The target is a bacterial DUF739 domain-containing protein, possibly just one domain of it. The site lies toward its C-terminal end, where helices and loops present hydrophobic side chains among polar and charged ones.

Target sequence: MIDVAKLKGKIAEKGTSQVKLAKILNITPKTFYDKMKKGVFTNIEIEMLVKELDIKNPMEIFFAD

The starting design, an 85-residue helical minibinder: SPSAAEIAEKKREAKRFKRYLKRALEFAQEAKANGDESAFLAFLKSVVSGKSTPENEDLYKLAKEYDDEDDDFSISEIEEFVAAN

In silico complex, binder last:
């Protein structure tokens, strides 16, 4: 389960946006918003987000129970 | 001396962190199989080398302390994968 609040915090911390991340993931902003709302990303998308946002503890965000 | 409740809590924390390391290993193994780089391999390297956060260093020590040989996954699998990659 993804901790969306922590993910949003990382986006703000890096000074980026969901629109910019959607472009990096090669999906539309609407699709990105839906994935955030559902808390579901593919493994490849998770890898790209961890890299782009420089997430040091990815399990707190992407493997939250 | 630690109480039974304190020991049980440490075991729960160890198992939780060990489960997270296994998930990270699975991501790293999938990326390697595809010839891709992996942020989860980099994360595993930082944890194994003691260059992660103090919290992760404590959790890793705890996970190793309670690493049960009878489990289907051991911390040695993490260390072997990191050493090979």
């Amino acid at each position: 389960m993804i901790d969306v609040a922590k993910l949003k915090g990382k986006i703000a911390e890096k000074g980026t946006s969901q629109v910019k991340l959607a472009k990096i993931l090669n999906i539309t902003p609407k699709t990105f918003y839906d994935k955030m709302k559902k808390g579901v990303f593919t493994n490849i998308e998770i890898e790209m987000l961890v890299k782009e946002l420089d997430i040091k503890n990815p399990m707190e965000i992407f493997f939250a129970d | 001396s630690p109480s039974a409740a304190e020991i049980a809590e440490k075991k729960r924390e160890a198992k939780r962190f060990k489960r997270y390391l296994k998930r990270a290993l699975e991501f790293a193994q999938e990326a390697k199989a595809n010839g891709d780089e992996s942020a989860f391999l980099a994360f595993l390297k930082s944890v194994v080398s003691g260059k992660s956060t103090p919290e992760n260093e404590d959790l890793y020590k705890l996970a190793k302390e309670y690493d049960d040989e009878d489990d289907d996954f051991s911390i040695s699998e993490i260390e072997e994968f990191v050493a090979a990659n």

The binder's first two helices lie against target I46, V50, P58, M59 and F63, while its polar groups reach target N43, E47, N57 and D65. All structures and binding outcomes here are computer predictions, not measurements. Each design makes replacements in the baseline, the best binder so far.

## Design 1: R16E, F27A, F43S, S52Q

Binder F27 rests on target N43, I46, E47 and F63, and binder F43 on target P58 and M59. R16 grazes target D65, and S52 has no steady partner. Do these replacements favour binding or disfavour it?

Prediction: They strongly disfavour it, and no reliable bound arrangement emerges. Losing two interface rings is a likely cause, though their effects aren't isolated.

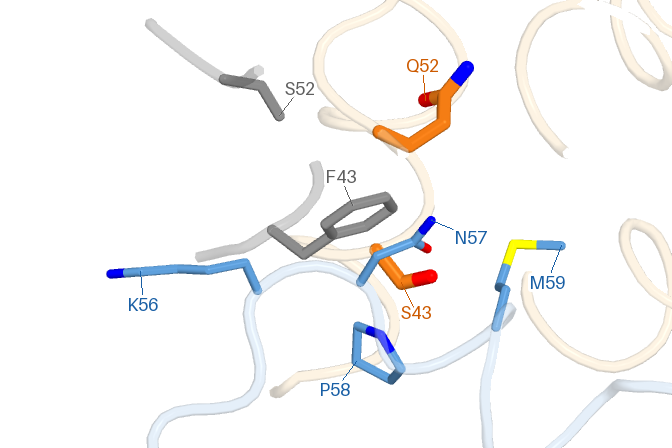
F43S and S52Q with target K56, N57, P58 and M59, showing old side chains in gray, new ones in orange and target residues in blue. The close-ups each come from a single predicted structure, whose polar contacts are dashed; the text counts only contacts that most of the models share.

## Design 2: E30A

In the binder's first helix, E30 hydrogen-bonds to target N43. Could E30A give a tighter hold?

Prediction: No, the hold stays similar. The hydrogen bond disappears, so it seems dispensable. The baseline keeps E30.

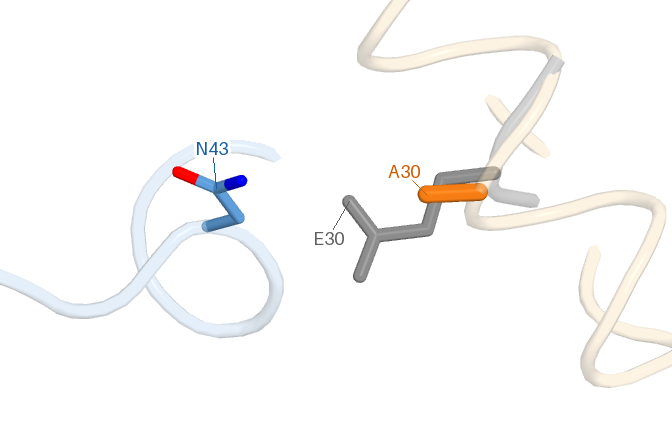
E30A beside target N43.

## Design 3: F27E

This puts a charge in place of the ring lying on target N43, I46, E47 and F63. Does F27E bring stronger binding than the baseline's?

Prediction: No, binding weakens greatly, and the binder has no clear placement. Glutamate probably suits neither the hydrophobic patch nor the negative charge of target E47.

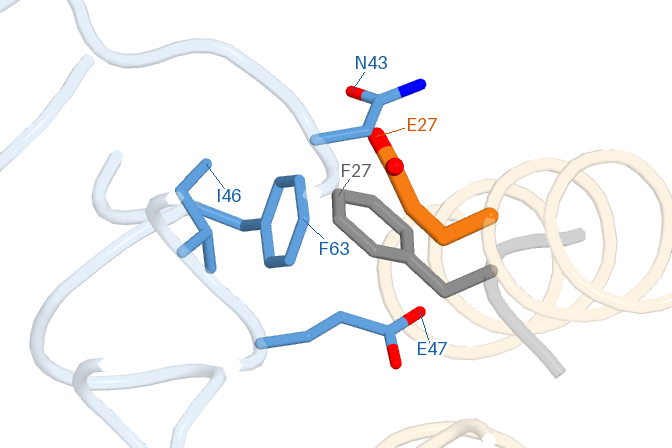
F27E with target N43, I46, E47 and F63.

## Design 4: F40L, E57Q

Binder F40, in the second helix, touches target I46, E47, V50, P58 and F63, while binder E57 makes no lasting contact. Claim: this variant binds better than the baseline. Agree or disagree?

Prediction: Disagree; it's about equal and isn't kept. Leucine loses target I46 and V50, but its backbone hydrogen-bonds to target E47, and binder R16 settles against target D65. A smaller hydrophobic residue appears sufficient.

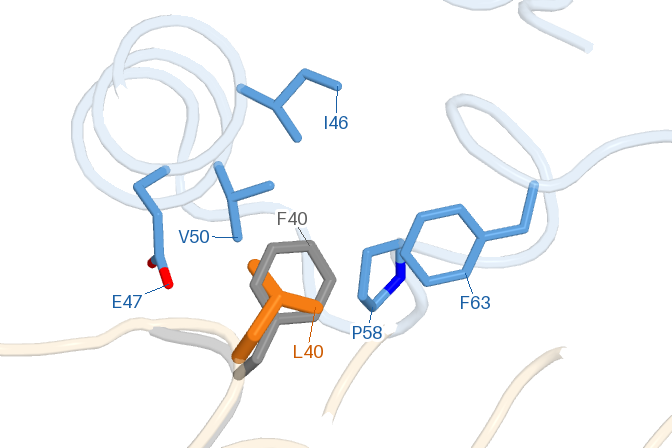
F40L among target I46, E47, V50, P58 and F63.

## Design 5: R23W, A24F, F40E, F43R

Binder R23 leans on target F63, which binder A24 only brushes. Binder F40 and F43 cover the patch around target P58. Do these replacements favour binding or disfavour it?

Prediction: They heavily disfavour it, leaving no trustworthy complex. Burying two charges is probably costly, and the new rings may add crowding.

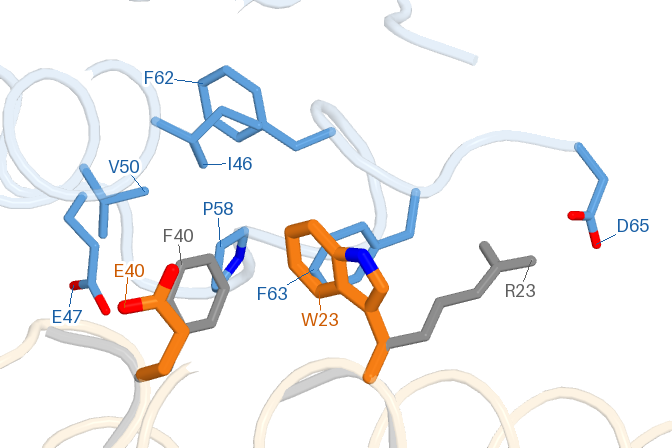
F40E and R23W, overlaid on the baseline's pose, with target I46, E47, V50, P58, F62, F63 and D65.

## Design 6: A39D, N56F

Binder A39 touches target V50 and hydrogen-bonds through its backbone to target E47. Binder N56 hydrogen-bonds to target N57. Could this pair tighten the hold?

Prediction: No, the hold loosens and the pose is uncertain. Aspartate may repel target E47, and phenylalanine cannot make asparagine's side-chain hydrogen bonds. Either could be responsible.

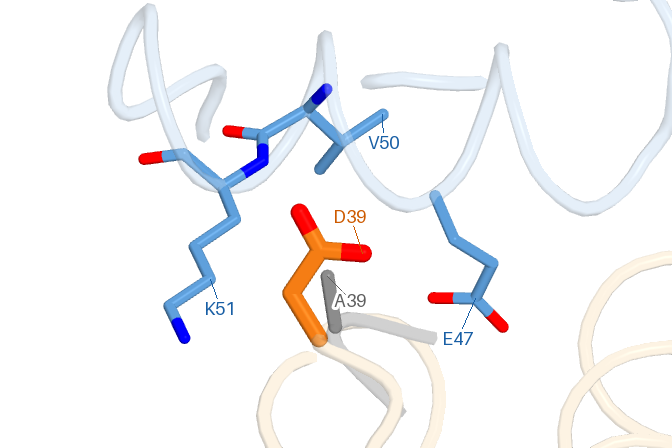
A39D, overlaid on the baseline's pose, with target E47, V50 and K51.

## Design 7: R23F, S52T

Binder R23 lies against target F63, while S52 sits in a binder loop with no regular partner. Do these replacements strengthen binding?

Prediction: No, binding weakens, with no dependable pose. Position 23 may prefer a flexible, positive side chain near the target's acidic end, although S52T could contribute.

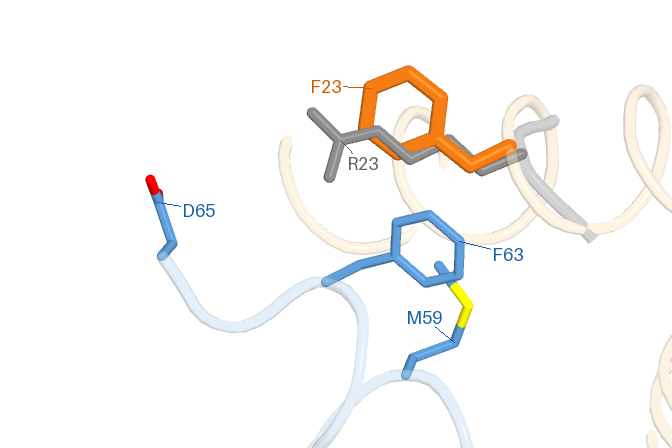
R23F with target M59, F63 and D65.

## Design 8: A83E

A83, in the binder's fourth helix, has no steady contact with the target. Claim: A83E makes a better binder. Agree or disagree?

Prediction: Disagree; it's about equal, so the baseline stands. The glutamate finds no partner either. Elsewhere, binder R19 loses its salt bridge to target D65, apparently at little cost.

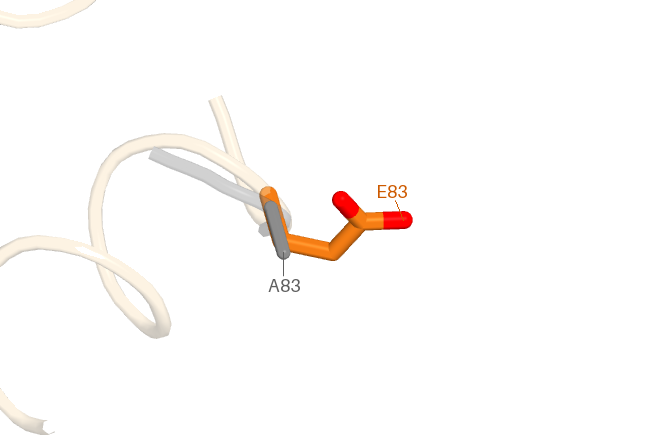
A83E, with no target residue close enough to draw.

## Design 9: R23K, F27I, F40L, A42K

Binder R23, F27 and F40 all meet target F63, and both rings also reach target I46 and E47. Binder A42 has no stable contact. Do these replacements favour binding or disfavour it?

Prediction: They strongly favour it, and all four enter the baseline. K23 and I27 keep their predecessors' partners, L40 gives up only target I46, and K42 stays unengaged. Binder A24 now rests on target F63, and binder Y20 gains a hydrogen bond to the backbone of target D65.

Smaller side chains may let the helices seat more closely. No single replacement can take the credit, and F40L brought no predicted gain alongside E57Q.

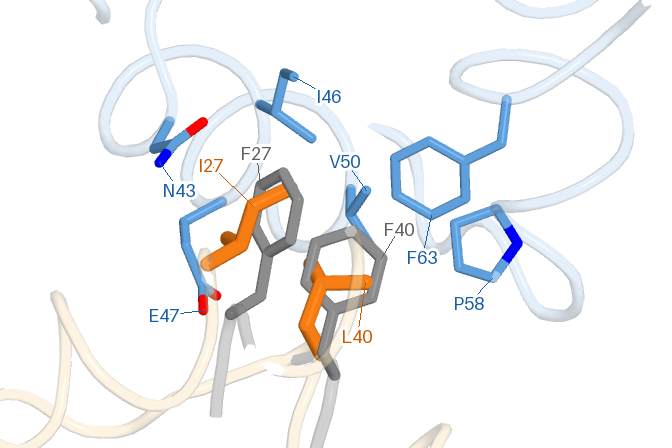
F40L and F27I with target N43, I46, E47, V50, P58 and F63.

## Design 10: S38D, L40D

Binder loop residue S38 hydrogen-bonds to target E47, and L40 nestles against target E47, V50, P58 and F63. Could two aspartates give a tighter hold?

Prediction: No, a far looser hold, without a settled pose. The likely trouble is negative charge beside target E47, together with lost hydrophobic packing.

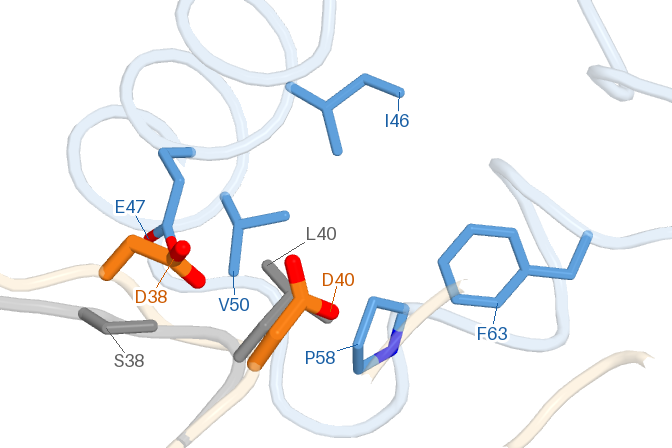
L40D and S38D, overlaid on the baseline's pose, with target I46, E47, V50, P58 and F63.

## Design 11: I27F, E30A, L40F, D72E

Binder I27 and L40 share target E47 and F63, E30 hydrogen-bonds to target N43, and binder D72 has no steady partner. Do these replacements bring stronger binding?

Prediction: No, binding weakens. The restored rings make their original contacts, but A30 loses the hydrogen bond, binder A24 slips off target F63, and binder F43 off target N57. Since E30A alone looked neutral earlier, the rings' bulk is the likelier cause.

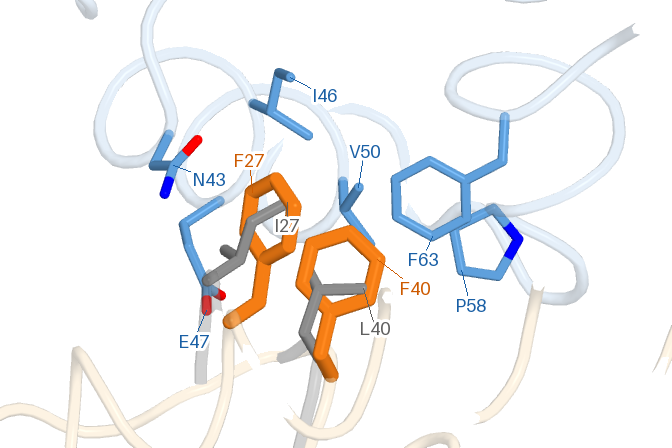
L40F and I27F with target N43, I46, E47, V50, P58 and F63.

## Design 12: L40Y

Binder L40 sits among target E47, V50, P58 and F63. Claim: tyrosine here makes a better binder. Agree or disagree?

Prediction: Disagree; it binds much worse and cannot be placed reliably. Phenylalanine fits here in some designs, so tyrosine's hydroxyl, which adds length and is costly to bury, may be the problem.

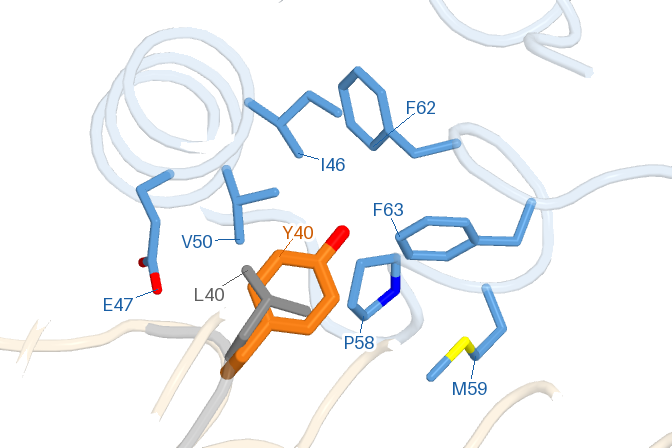
L40Y with target I46, E47, V50, P58, M59, F62 and F63.

## Design 13: Y20Q

In the binder's first helix, Y20 lies across target M59, F63 and D65, hydrogen-bonding to the last two. Does Y20Q favour binding or disfavour it?

Prediction: It favours binding and joins the baseline. Glutamine still touches target M59 and F63 and hydrogen-bonds to the F63 backbone. It lets go of target D65, and binder A24 eases away from target F63. The ring seems unnecessary, but these contacts don't explain the gain.

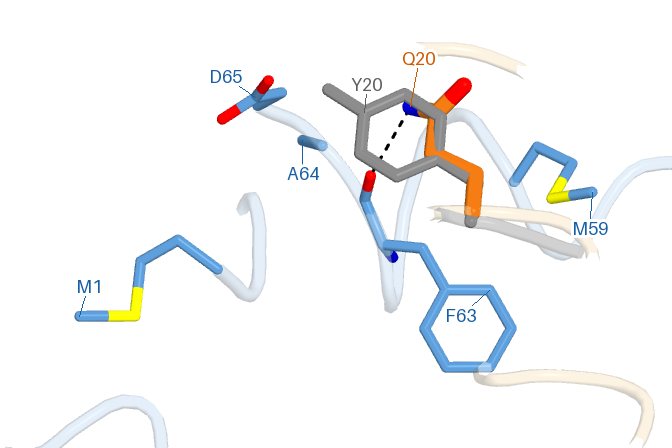
Y20Q with target M1, M59, F63, A64 and D65.

## Design 14: L21K, K23R, A24V, L40F

Binder L21 presses on target M59. Binder K23 and L40 contact target F63, which binder A24 just skims. Could these replacements tighten the hold?

Prediction: No, the hold is much looser, with no convincing pose. A charge beside target M59 and extra bulk around target F63 are both plausible causes.

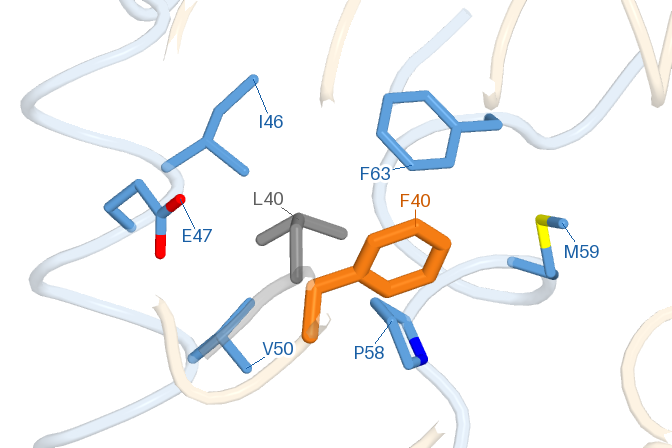
L40F, overlaid on the baseline's pose, with target I46, E47, V50, P58, M59 and F63.

## Design 15: L21M, S46A

Binder L21 contacts target M59, while binder S46, in the second helix, has no consistent partner. Does this pair bring stronger binding?

Prediction: Yes, stronger binding results, and both are carried forward. The partners are unchanged, so the reason is uncertain. Flexible methionine may fit target M59 better, or alanine may steady the helix.

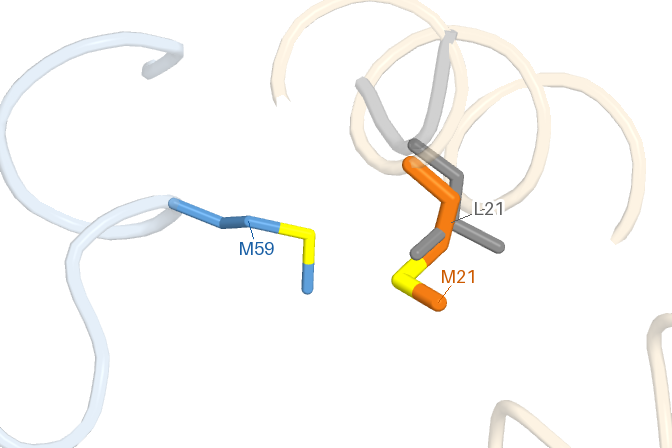
L21M beside target M59.

## Design 16: R16G, N56S

Binder R16 now rests against target D65, and binder N56 hydrogen-bonds to target N57. Claim: this variant binds better than the baseline. Agree or disagree?

Prediction: Disagree; it binds worse. Both shorter residues hardly reach their partners, which may explain the loss, and glycine may loosen the helix. Binder F43 gains contact with target K56, but binder E55 comes near the like-charged target E60.

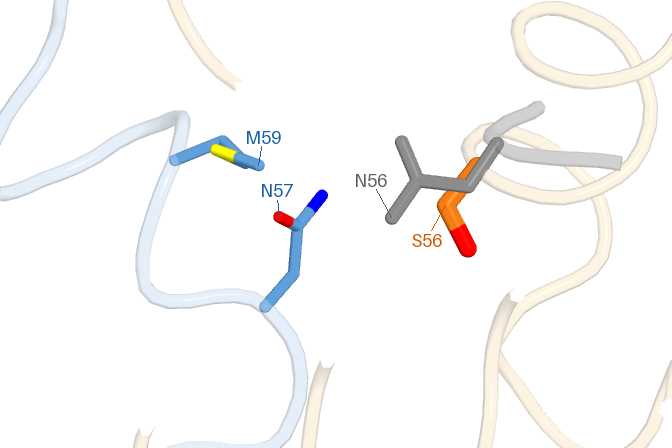
N56S with target N57 and M59.

## Design 17: A24G, E37M

Binder A24 lightly touches target F63, and binder loop residue E37 grazes target E47 and K51. Do these replacements favour binding or disfavour it?

Prediction: They sharply disfavour it. G24 still brushes target F63, M37 brushes target E47, and binder A31 gains contact with that glutamate. Such small shifts don't account for the drop. Glycine may destabilise the first helix, or E37 may have offered a useful attraction to target K51.

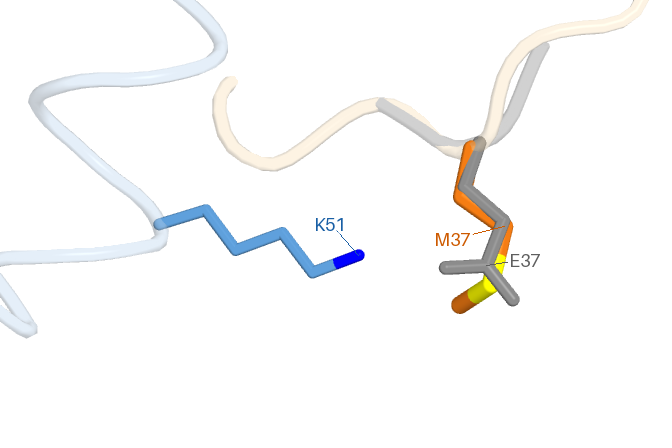
E37M near target K51.

## Design 18: A39R

Binder A39 sits against target V50 and K51, its backbone hydrogen-bonded to target E47. Could A39R give a tighter hold?

Prediction: No, a looser one. Arginine keeps the same contacts, so they offer no explanation. Its bulk, or its charge near target K51, may be unwelcome.

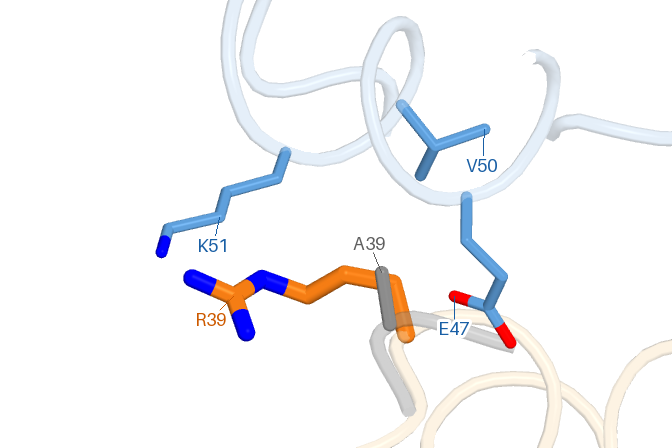
A39R with target E47, V50 and K51.

## What this target wants

Design 15 is the best overall, predicted to bind far better than the start. It carries Y20Q, L21M, R23K, F27I, F40L, A42K and S46A, and its interface is modelled with confidence.

Final sequence: SPSAAEIAEKKREAKRFKRQMKKALEIAQEAKANGDESALLKFLKAVVSGKSTPENEDLYKLAKEYDDEDDDFSISEIEEFVAAN

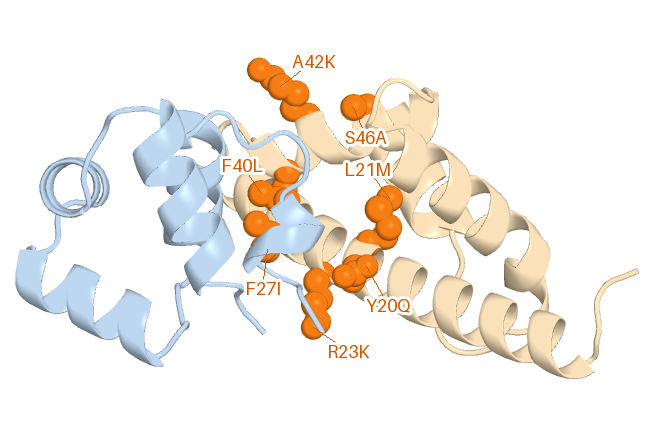
The final complex, with the target pale blue, the binder pale orange and side chains that differ from the start as orange spheres.

The predictions favour a hydrophobic centre of moderate bulk. Isoleucine at binder position 27 and leucine at 40 together cover target I46, V50, P58 and F63. Beside them, binder F17, M21 and F43 gather around target M59.

At the rim, the favoured design uses polar side chains. Binder Q20 hydrogen-bonds to the backbone of target F63, and binder R16, R19 and K23 offer positive charge to target D65. Binder S38 and the backbone at 39 and 40 engage target E47, while binder N56 meets target N57. Alanine remains the preferred residue at binder positions 24 and 39.

The predictions argue against acidic residues at 27 or at 38 to 40, tyrosine at 40 and arginine at 39. They also caution against glycine in the first helix and charges facing target M59. Many of these replacements were tried only in groups, so the clearest warnings are those made alone: F27E, L40Y and A39R.